The binder covered a patch of short helices, loops and strands on a bacterial DUF2442 domain-containing protein, where nonpolar side chains lay among glycines and acidic residues. All structures and binding outcomes here came from computer prediction rather than experiment.

Target sequence: MNEILRITSVTWVGGHRLSLRFSDGTSKVVDVWPLLNGPVFEPLREEAYFSRGTLDSVCGTVVWPNGADFAPEALKSLAAETASAT

Starting 94-residue minibinder: SKIEKLKEFLRKQAKKGISASFLIDLLEKGGEEMAEALSEVLEEMIENGDKAGLFKSLDDMSLVRMYLRKRLKKTGNENVKKVIELINAYQRLQ

Co-folded model of the target and the binder:
Amino acid sequence: MNEILRITSVTWVGGHRLSLRFSDGTSKVVDVWPLLNGPVFEPLREEAYFSRGTLDSVCGTVVWPNGADFAPEALKSLAAETASAT
Amino acid sequence: SKIEKLKEFLRKQAKKGISASFLIDLLEKGGEEMAEALSEVLEEMIENGDKAGLFKSLDDMSLVRMYLRKRLKKTGNENVKKVIELINAYQRLQ
Repeated sequence: MNEILRITSVTWVGGHRLSLRFSDGTSKVVDVWPLLNGPVFEPLREEAYFSRGTLDSVCGTVVWPNGADFAPEALKSLAAETASAT
Repeated sequence: SKIEKLKEFLRKQAKKGISASFLIDLLEKGGEEMAEALSEVLEEMIENGDKAGLFKSLDDMSLVRMYLRKRLKKTGNENVKKVIELINAYQRLQ
């Protein structure tokens, strides 16, 4: 638990939700919508733009084309969605 | 020294909260010495558990990291990567 938390995998799963793996071995699906406030994050409110988030493996963060990102801890702090509804 | 004066300036700004645009301008004009000073101030704040709010928002932290990632790609400077990592660690204190 002394290592810096990194995101190791990112998958867009529709809407404003991401499936994430973290360097501590955990994974979860999170709804990022509550964080999409302010000028930097406003473009991410459009689903098509949000889907363009990618892993920056050098920094261990998710980055969008406009350069927006989140610290891994911020994404991990979001409530996990236990959504597997069929 | 120049670094110590820059650190003292940054500590004073941290007590007030610093905007992303102001910090980016400082980093661009102050070059590697400003980046070094910032990394040292961040290390001090993290070591001391200081939650003084150097950054005002997630927006500000993201903007500064965005600038630093671009600078890292252009220069490959490890000190820039260190600053990015320290900003992430500082956010953890919140």

The starting binder met the target with its fourth and fifth helices. Each mutant was built from, and compared with, the incumbent, meaning the best design up to that point.

The first mutant changed glutamate 32 to proline, glutamate 43 to serine and leucine 58 to proline, and predicted affinity fell. The glutamates, on helix 3, had made no lasting contact with the target, while the binder's Leu58, on helix 4, had grazed target Phe41. The mutant could not be placed reliably, and either proline might have disturbed its helix.

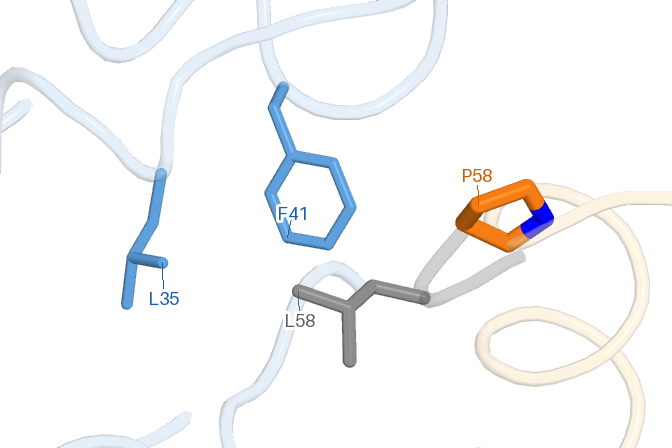
Leucine 58 to proline near target Leu35 and Phe41, with the old side chain gray, the new one orange and target residues blue. The close-ups each come from a single predicted structure, whose polar contacts are dashed; only those that persist from model to model count as bonds in the text.

With leucine 58 to proline alone, computed binding went down, and the binder's placement was again uncertain. Proline lacks a backbone amide hydrogen and restricts the chain's shape, so it may have distorted helix 4 as well as removing a light contact with target Phe41.

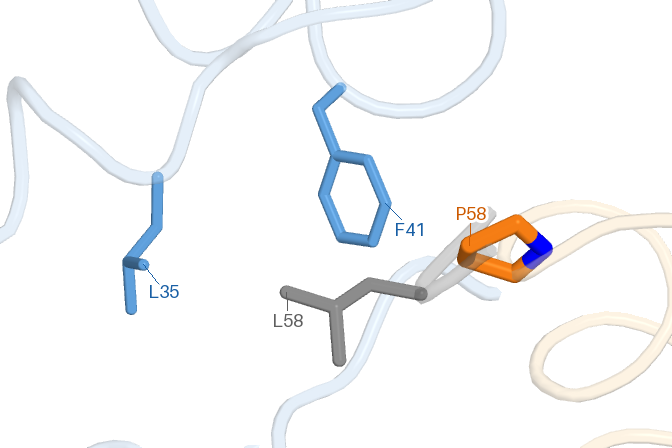
Leucine 58 to proline beside target Leu35 and Phe41.

Combining leucine 58 to lysine, arginine 65 to isoleucine and asparagine 88 to glutamine was predicted to be severely damaging. The binder's Arg65 had formed a salt bridge with target Asp69, which isoleucine cannot do. Its Asn88, on helix 5, had brushed target Thr61, Ala71 and Glu73. The lost charge pair was a plausible cause, but three edits and no dependable complex left that unproven.

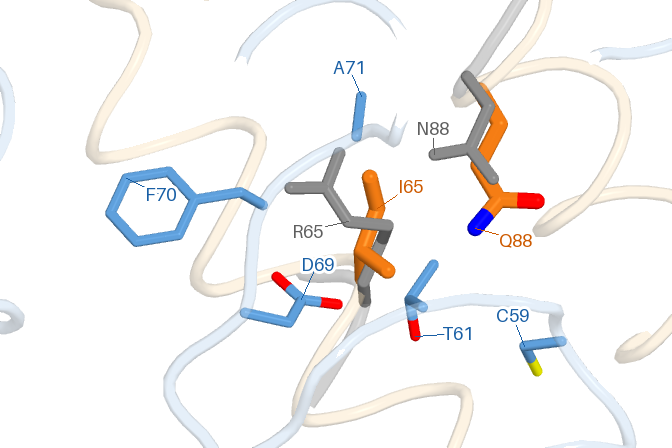
Arginine 65 to isoleucine and asparagine 88 to glutamine, overlaid on the earlier pose near target Thr61, Asp69 and Ala71.

Changing glutamine 91 to arginine made the modelled interaction weaker. The binder's Gln91, on helix 5, had rested against target Ala71, and the mutant found no convincing fit. A longer, charged side chain may have been awkward beside that small nonpolar residue.

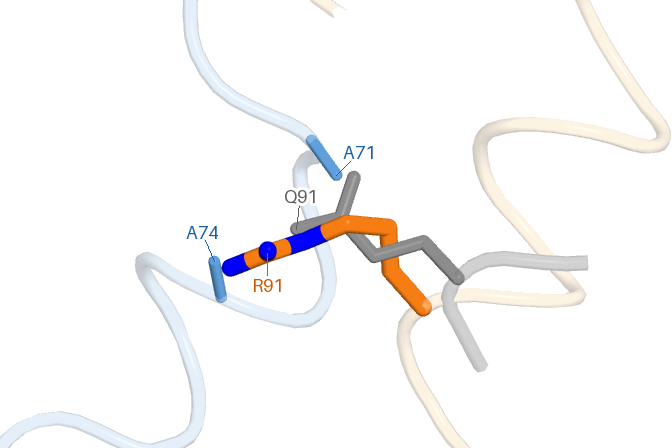
Glutamine 91 to arginine near target Ala71 and Ala74.

Glutamate 36 to aspartate, leucine 58 to proline and methionine 66 to arginine together lowered predicted affinity. The binder's Glu36 had been clear of the interface, whereas its Met66 lay against target Gly67. The binding arrangement became doubtful, but since the proline had been harmful alone, little could be concluded about the other edits.

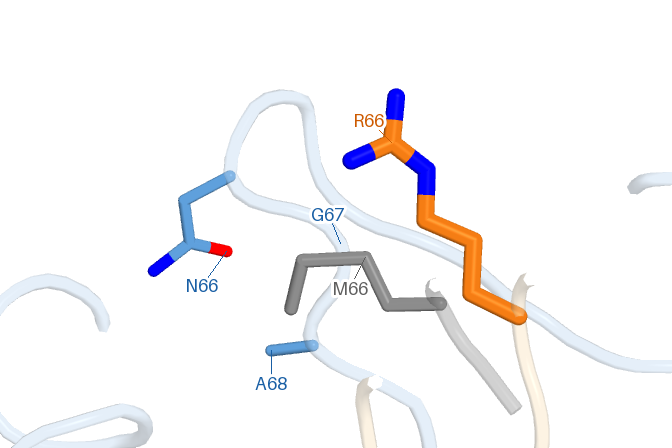
Methionine 66 to arginine near target Asn66, Gly67 and Ala68.

When methionine 66 to leucine was paired with asparagine 88 to arginine, computed binding went down. No trustworthy model emerged. Branched leucine might have followed the backbone at target Gly67 less easily than methionine, or arginine might have sat poorly by target Thr61 and Ala71.

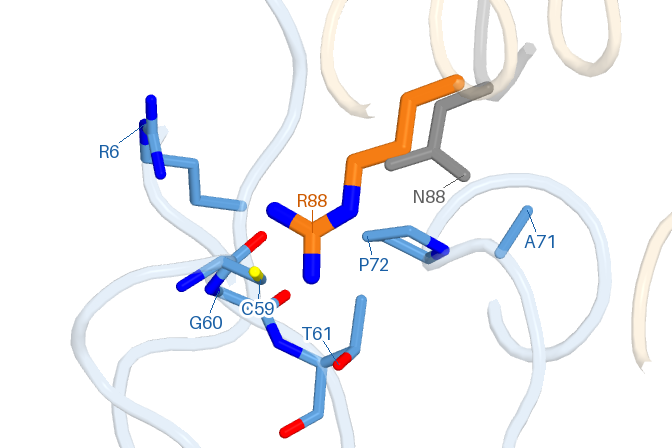
Asparagine 88 to arginine, overlaid on the earlier pose near target Thr61, Ala71 and Pro72.

Serine 62 to asparagine caused a steep fall in predicted affinity. The binder's Ser62, on helix 4, had touched target Phe41 while hydrogen bonding to both the backbone and the side chain of target Asp69. Asparagine can also form hydrogen bonds, yet its complex was unresolved, suggesting that serine's small size and precise reach mattered.

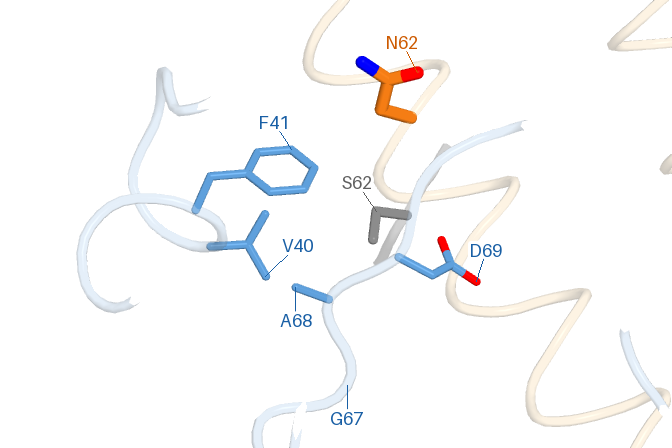
Serine 62 to asparagine among target Val40, Phe41 and Asp69.

Tyrosine 67 to phenylalanine was predicted to be tolerated, with essentially no change. Neither ring at this helix 4 position made regular contact with the target, so the interface apparently had no use for the hydroxyl. The incumbent was kept.

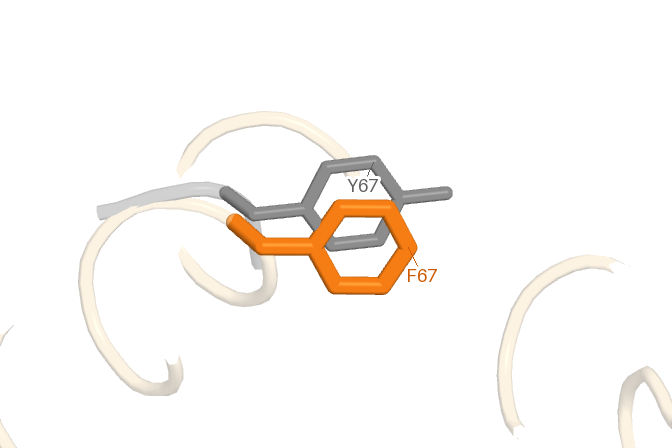
Tyrosine 67 to phenylalanine, with no target residue close enough to draw.

With serine 62 to lysine, the modelled interaction got weaker, and the binder could not be positioned with confidence. A positive charge near target Asp69 might seem attractive, but lysine, like asparagine, probably outgrew the space beside target Phe41 and could not reproduce serine's hydrogen bonds.

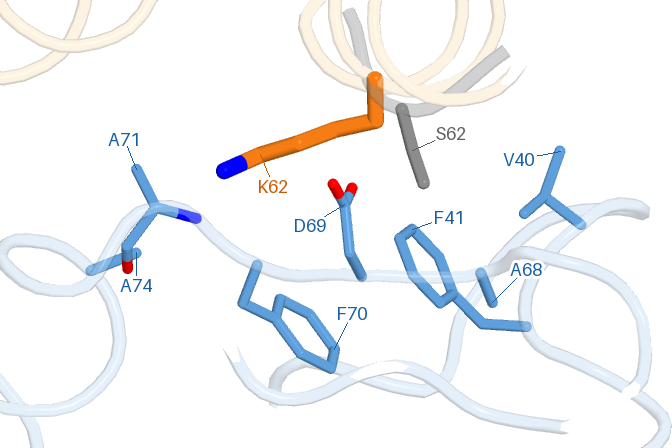
Serine 62 to lysine, overlaid on the earlier pose near target Phe41, Asp69 and Phe70.

Glutamate 85 to tyrosine was predicted to be highly advantageous. The glutamate, on helix 5, had only skimmed target Ile4, whereas the tyrosine lay against it and hydrogen bonded to target Arg6. Elsewhere, the binder's Asp59 and Lys81 gained hydrogen bonds to the backbones of target Val40 and Val58, respectively. The ring probably supplied nonpolar surface that glutamate lacked, helping both helices settle. This mutant became the incumbent.

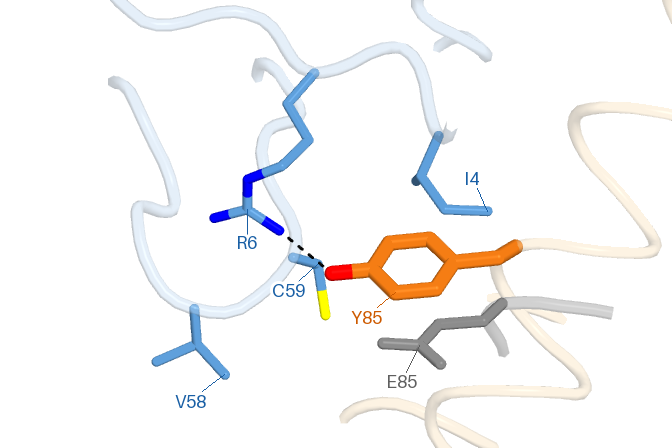
Glutamate 85 to tyrosine near target Ile4, Arg6, Val58 and Cys59.

Adding aspartate 59 to asparagine and asparagine 88 to tyrosine sent computed binding sharply down. In the incumbent, the binder's Asp59, on helix 4, lay along target Gly38, Val40 and Phe41, and its Asn88 met target Ala71 and Pro72. One edit removed a charge and the other added bulk, but without a credible complex the contacts offered no explanation.

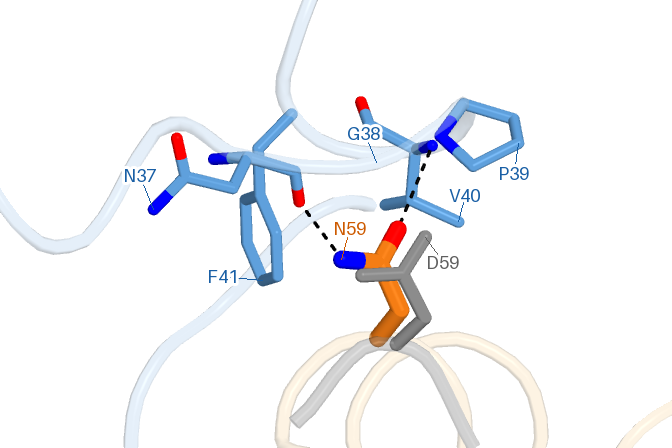
Aspartate 59 to asparagine beside target Gly38, Val40 and Phe41.

Glutamine 91 to arginine, now on the incumbent carrying Tyr85, was predicted to be very damaging. The glutamine had still leaned on target Ala71, and arginine again left the binder's position unsettled. Its poor showing in both backgrounds suggested a local mismatch of size or charge.

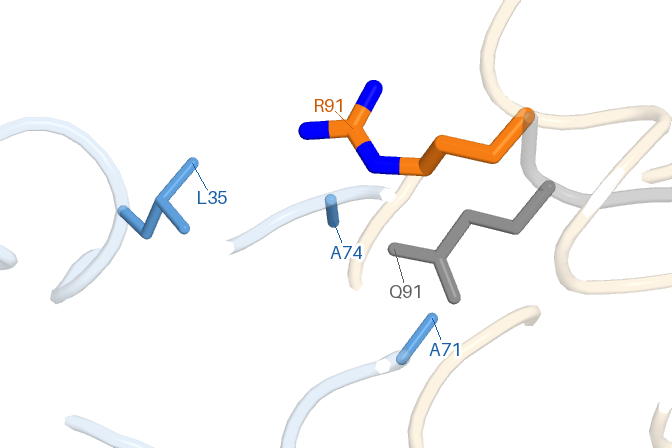
Glutamine 91 to arginine near target Leu35, Ala71 and Ala74.

The combination of lysine 81 to leucine, asparagine 88 to tyrosine and glutamine 91 to arginine made the modelled interaction much weaker. The binder's Lys81, on helix 5, had contacted target Val58 but also held its positive charge near target Arg6. No reliable structure showed what leucine did instead. Arginine at binder position 91 could account for the loss alone, so the other edits remained unjudged.

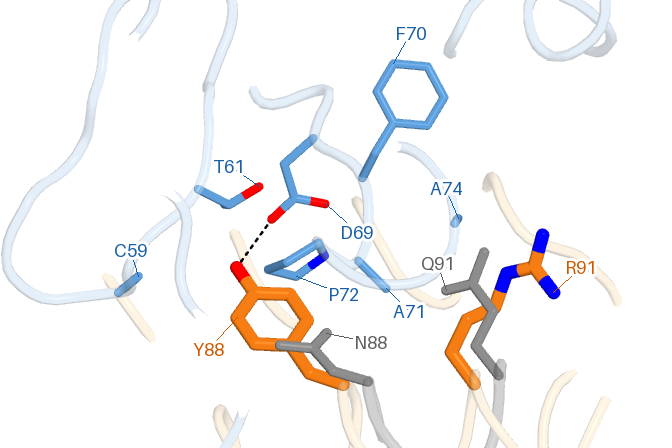
Asparagine 88 to tyrosine and glutamine 91 to arginine near target Thr61, Ala71 and Pro72.

Predicted affinity rose with aspartate 59 to asparagine, methionine 61 to alanine and lysine 81 to leucine. The new Asn59 kept the aspartate's contacts and added a hydrogen bond to the backbone of target Asn37, as an amide donor can. The new Leu81 gave up lysine's hydrogen bond but rested on target Cys59, with no charge to repel target Arg6. Binder position 61 stayed off the interface, while the binder's Leu58 reached target Leu35. Credit could not be divided among the edits, and all three passed into the new incumbent.

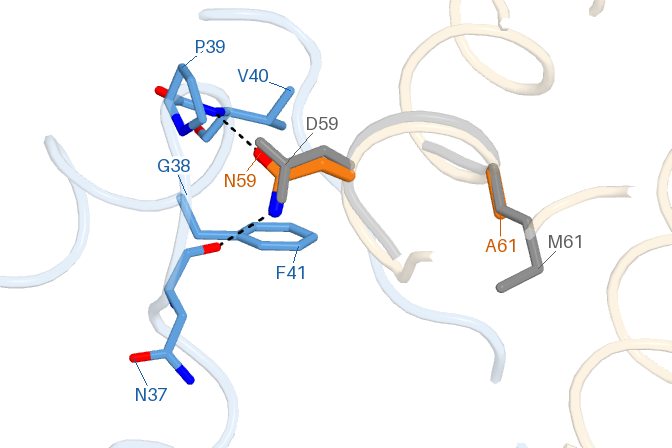
Aspartate 59 to asparagine and methionine 61 to alanine, shown with target Asn37, Gly38, Val40 and Phe41.

Asparagine 88 to tyrosine together with arginine 92 to lysine made the modelled interaction stronger. The new Tyr88 retained contact with target Ala71 and Pro72, extended to Thr61 and hydrogen bonded to the backbone of Cys59. The new Lys92, on helix 5, formed a salt bridge with target Glu73, which arginine had merely touched. The binder's Leu81 gained target Val58, and its Tyr85 gained target Cys59 while losing the bond to Arg6. Either edit could have helped, and both joined the incumbent. Asn59 and Tyr88 had fared badly together earlier, so their value apparently depended on the surrounding edits.

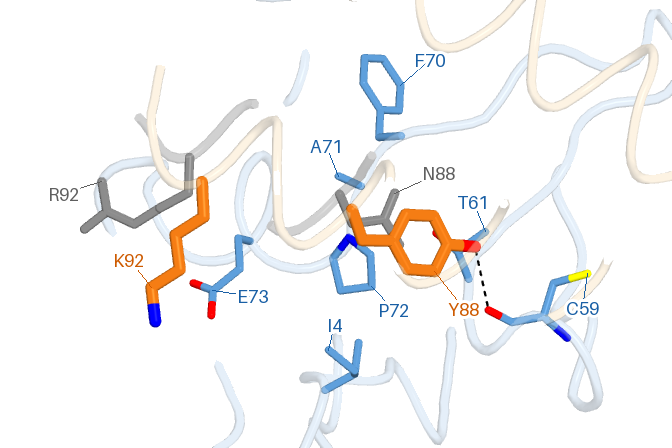
Asparagine 88 to tyrosine and arginine 92 to lysine near target Cys59, Thr61, Ala71, Pro72 and Glu73.

Computed binding dropped heavily with isoleucine 84 to methionine and tyrosine 85 to methionine. The binder's Ile84 had just reached target Cys59, while its Tyr85 covered target Ile4 and Cys59 and hydrogen bonded to the backbone of Val58. The mutant had no well-defined placement. Methionine offers neither ring nor hydroxyl, making the loss of tyrosine the likelier cause, though it was not isolated.

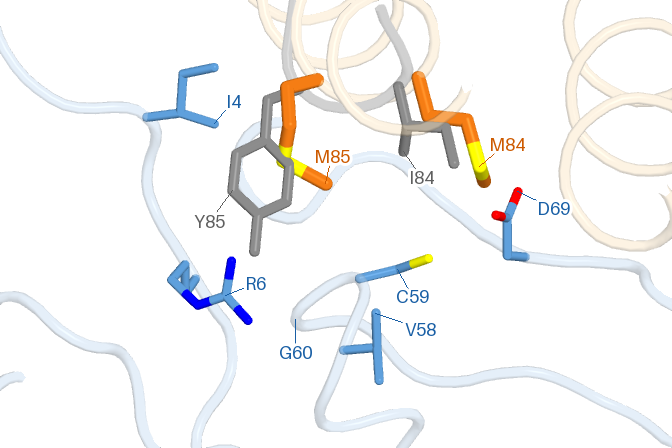
Isoleucine 84 to methionine and tyrosine 85 to methionine near target Ile4, Val58 and Cys59.

Leucine 58 to asparagine with arginine 69 to histidine was predicted to be strongly damaging. The binder's Leu58 had nestled against target Leu35, Phe41 and Phe70, and the polar asparagine lost Leu35. The binder's Arg69, on helix 4, had spanned target Cys59 and Val63, hydrogen bonded to the backbone of Gly67 and formed a salt bridge with Asp69. Histidine, shorter and mostly neutral, kept only Cys59. The binder's Leu81 and Tyr88 also lost their hold on target Cys59, and new contacts with target Ala68 and Asp69 evidently did not compensate.

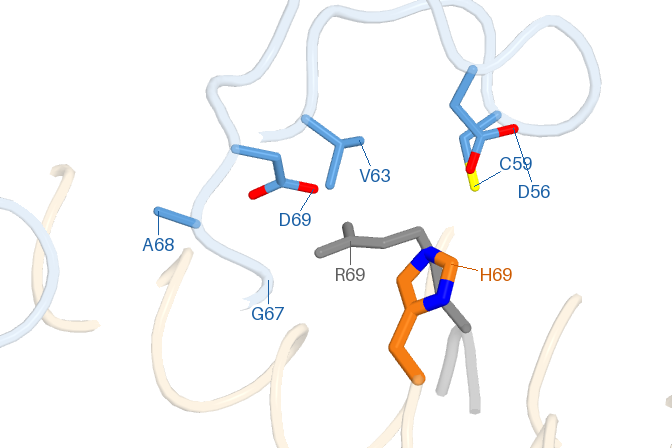
Arginine 69 to histidine near target Cys59, Val63, Gly67 and Asp69.

With alanine 52 to isoleucine and glutamine 91 to arginine, predicted affinity fell a long way. Binder position 52, in a loop, stayed away from the target, and arginine lost the glutamine's faint contact with target Ala71. The binder's Met66 and Ile84 gained contacts, but its Leu81 left target Cys59 and its Tyr88 lost the hydrogen bond there. Arginine may have shifted helix 5, although the loop edit could not be excluded.

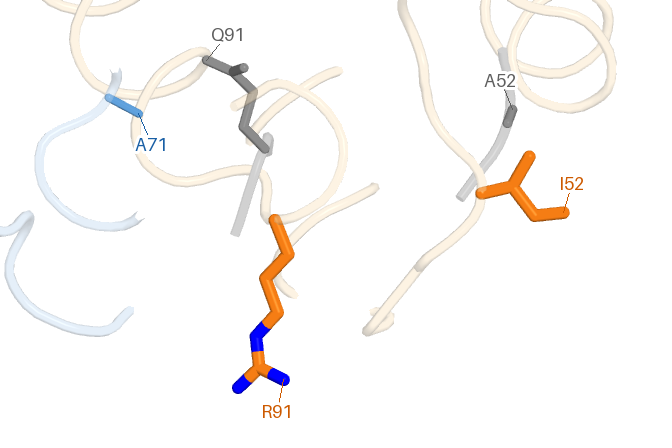
Glutamine 91 to arginine and alanine 52 to isoleucine, shown with target Ala71.

Isoleucine 18 to glutamate, leucine 58 to proline and glutamine 91 to arginine left the modelled interaction far weaker. Binder position 18, in a loop, was outside the interface before and after. Proline gave up target Leu35, Phe41 and Phe70, and arginine lost Ala71. The binder's Met66 and Ile84 again gained contacts, while its Leu81 lost target Val58 and Cys59 and its Tyr88 lost the backbone hydrogen bond. Both the proline and the arginine had been harmful alone, so both probably contributed.

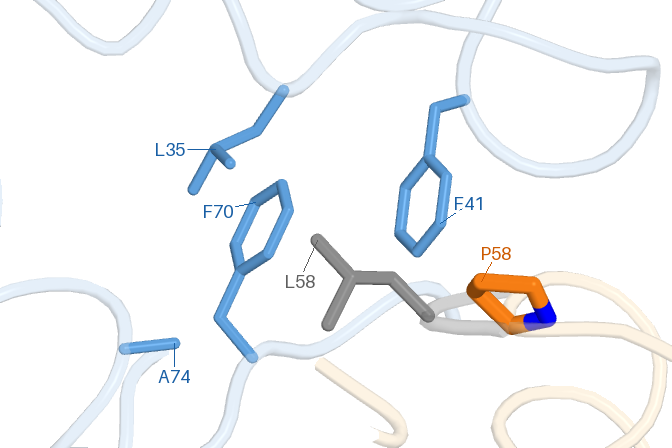
Leucine 58 to proline near target Leu35, Phe41 and Phe70.

The best design overall was therefore the incumbent carrying Asn59, Ala61, Leu81, Tyr85, Tyr88 and Lys92. Its interface was confidently modelled, and its predicted affinity was far above that of the starting binder.

Final sequence: SKIEKLKEFLRKQAKKGISASFLIDLLEKGGEEMAEALSEVLEEMIENGDKAGLFKSLNDASLVRMYLRKRLKKTGNENVLKVIYLIYAYQKLQ

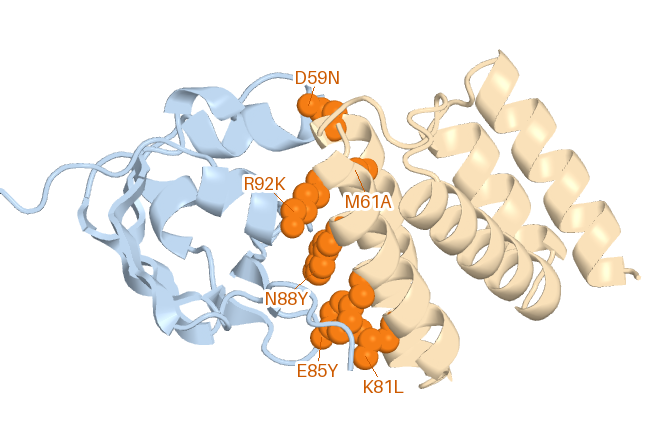
The whole final complex, with the target pale blue, the binder pale orange and side chains that differ from the start as orange spheres.

On binder helix 4, the predictions favored a nonpolar leucine at 58 against target Leu35, Phe41 and Phe70, and a small serine at 62 hydrogen bonding to target Asp69. Arginines at 65 and 69 supplied long, positive partners for that same aspartate. Asparagine at 59 bonded to the backbone of target Val40, with the binder's Leu63 and Met66 lying on target Val40 and Gly67, respectively.

On helix 5, they most clearly favored tyrosine at 85, whose ring covered target Ile4 and whose hydroxyl could reach polar partners. Support came only in combination for an uncharged leucine at 81 by target Val58 and Cys59, a tyrosine at 88 across target Thr61, Ala71 and Pro72, and a lysine at 92 facing target Glu73. They argued against proline at binder position 58, larger side chains at 62 and arginine at 91 and, less conclusively, against giving up the arginines at 65 and 69 or the tyrosine at 85.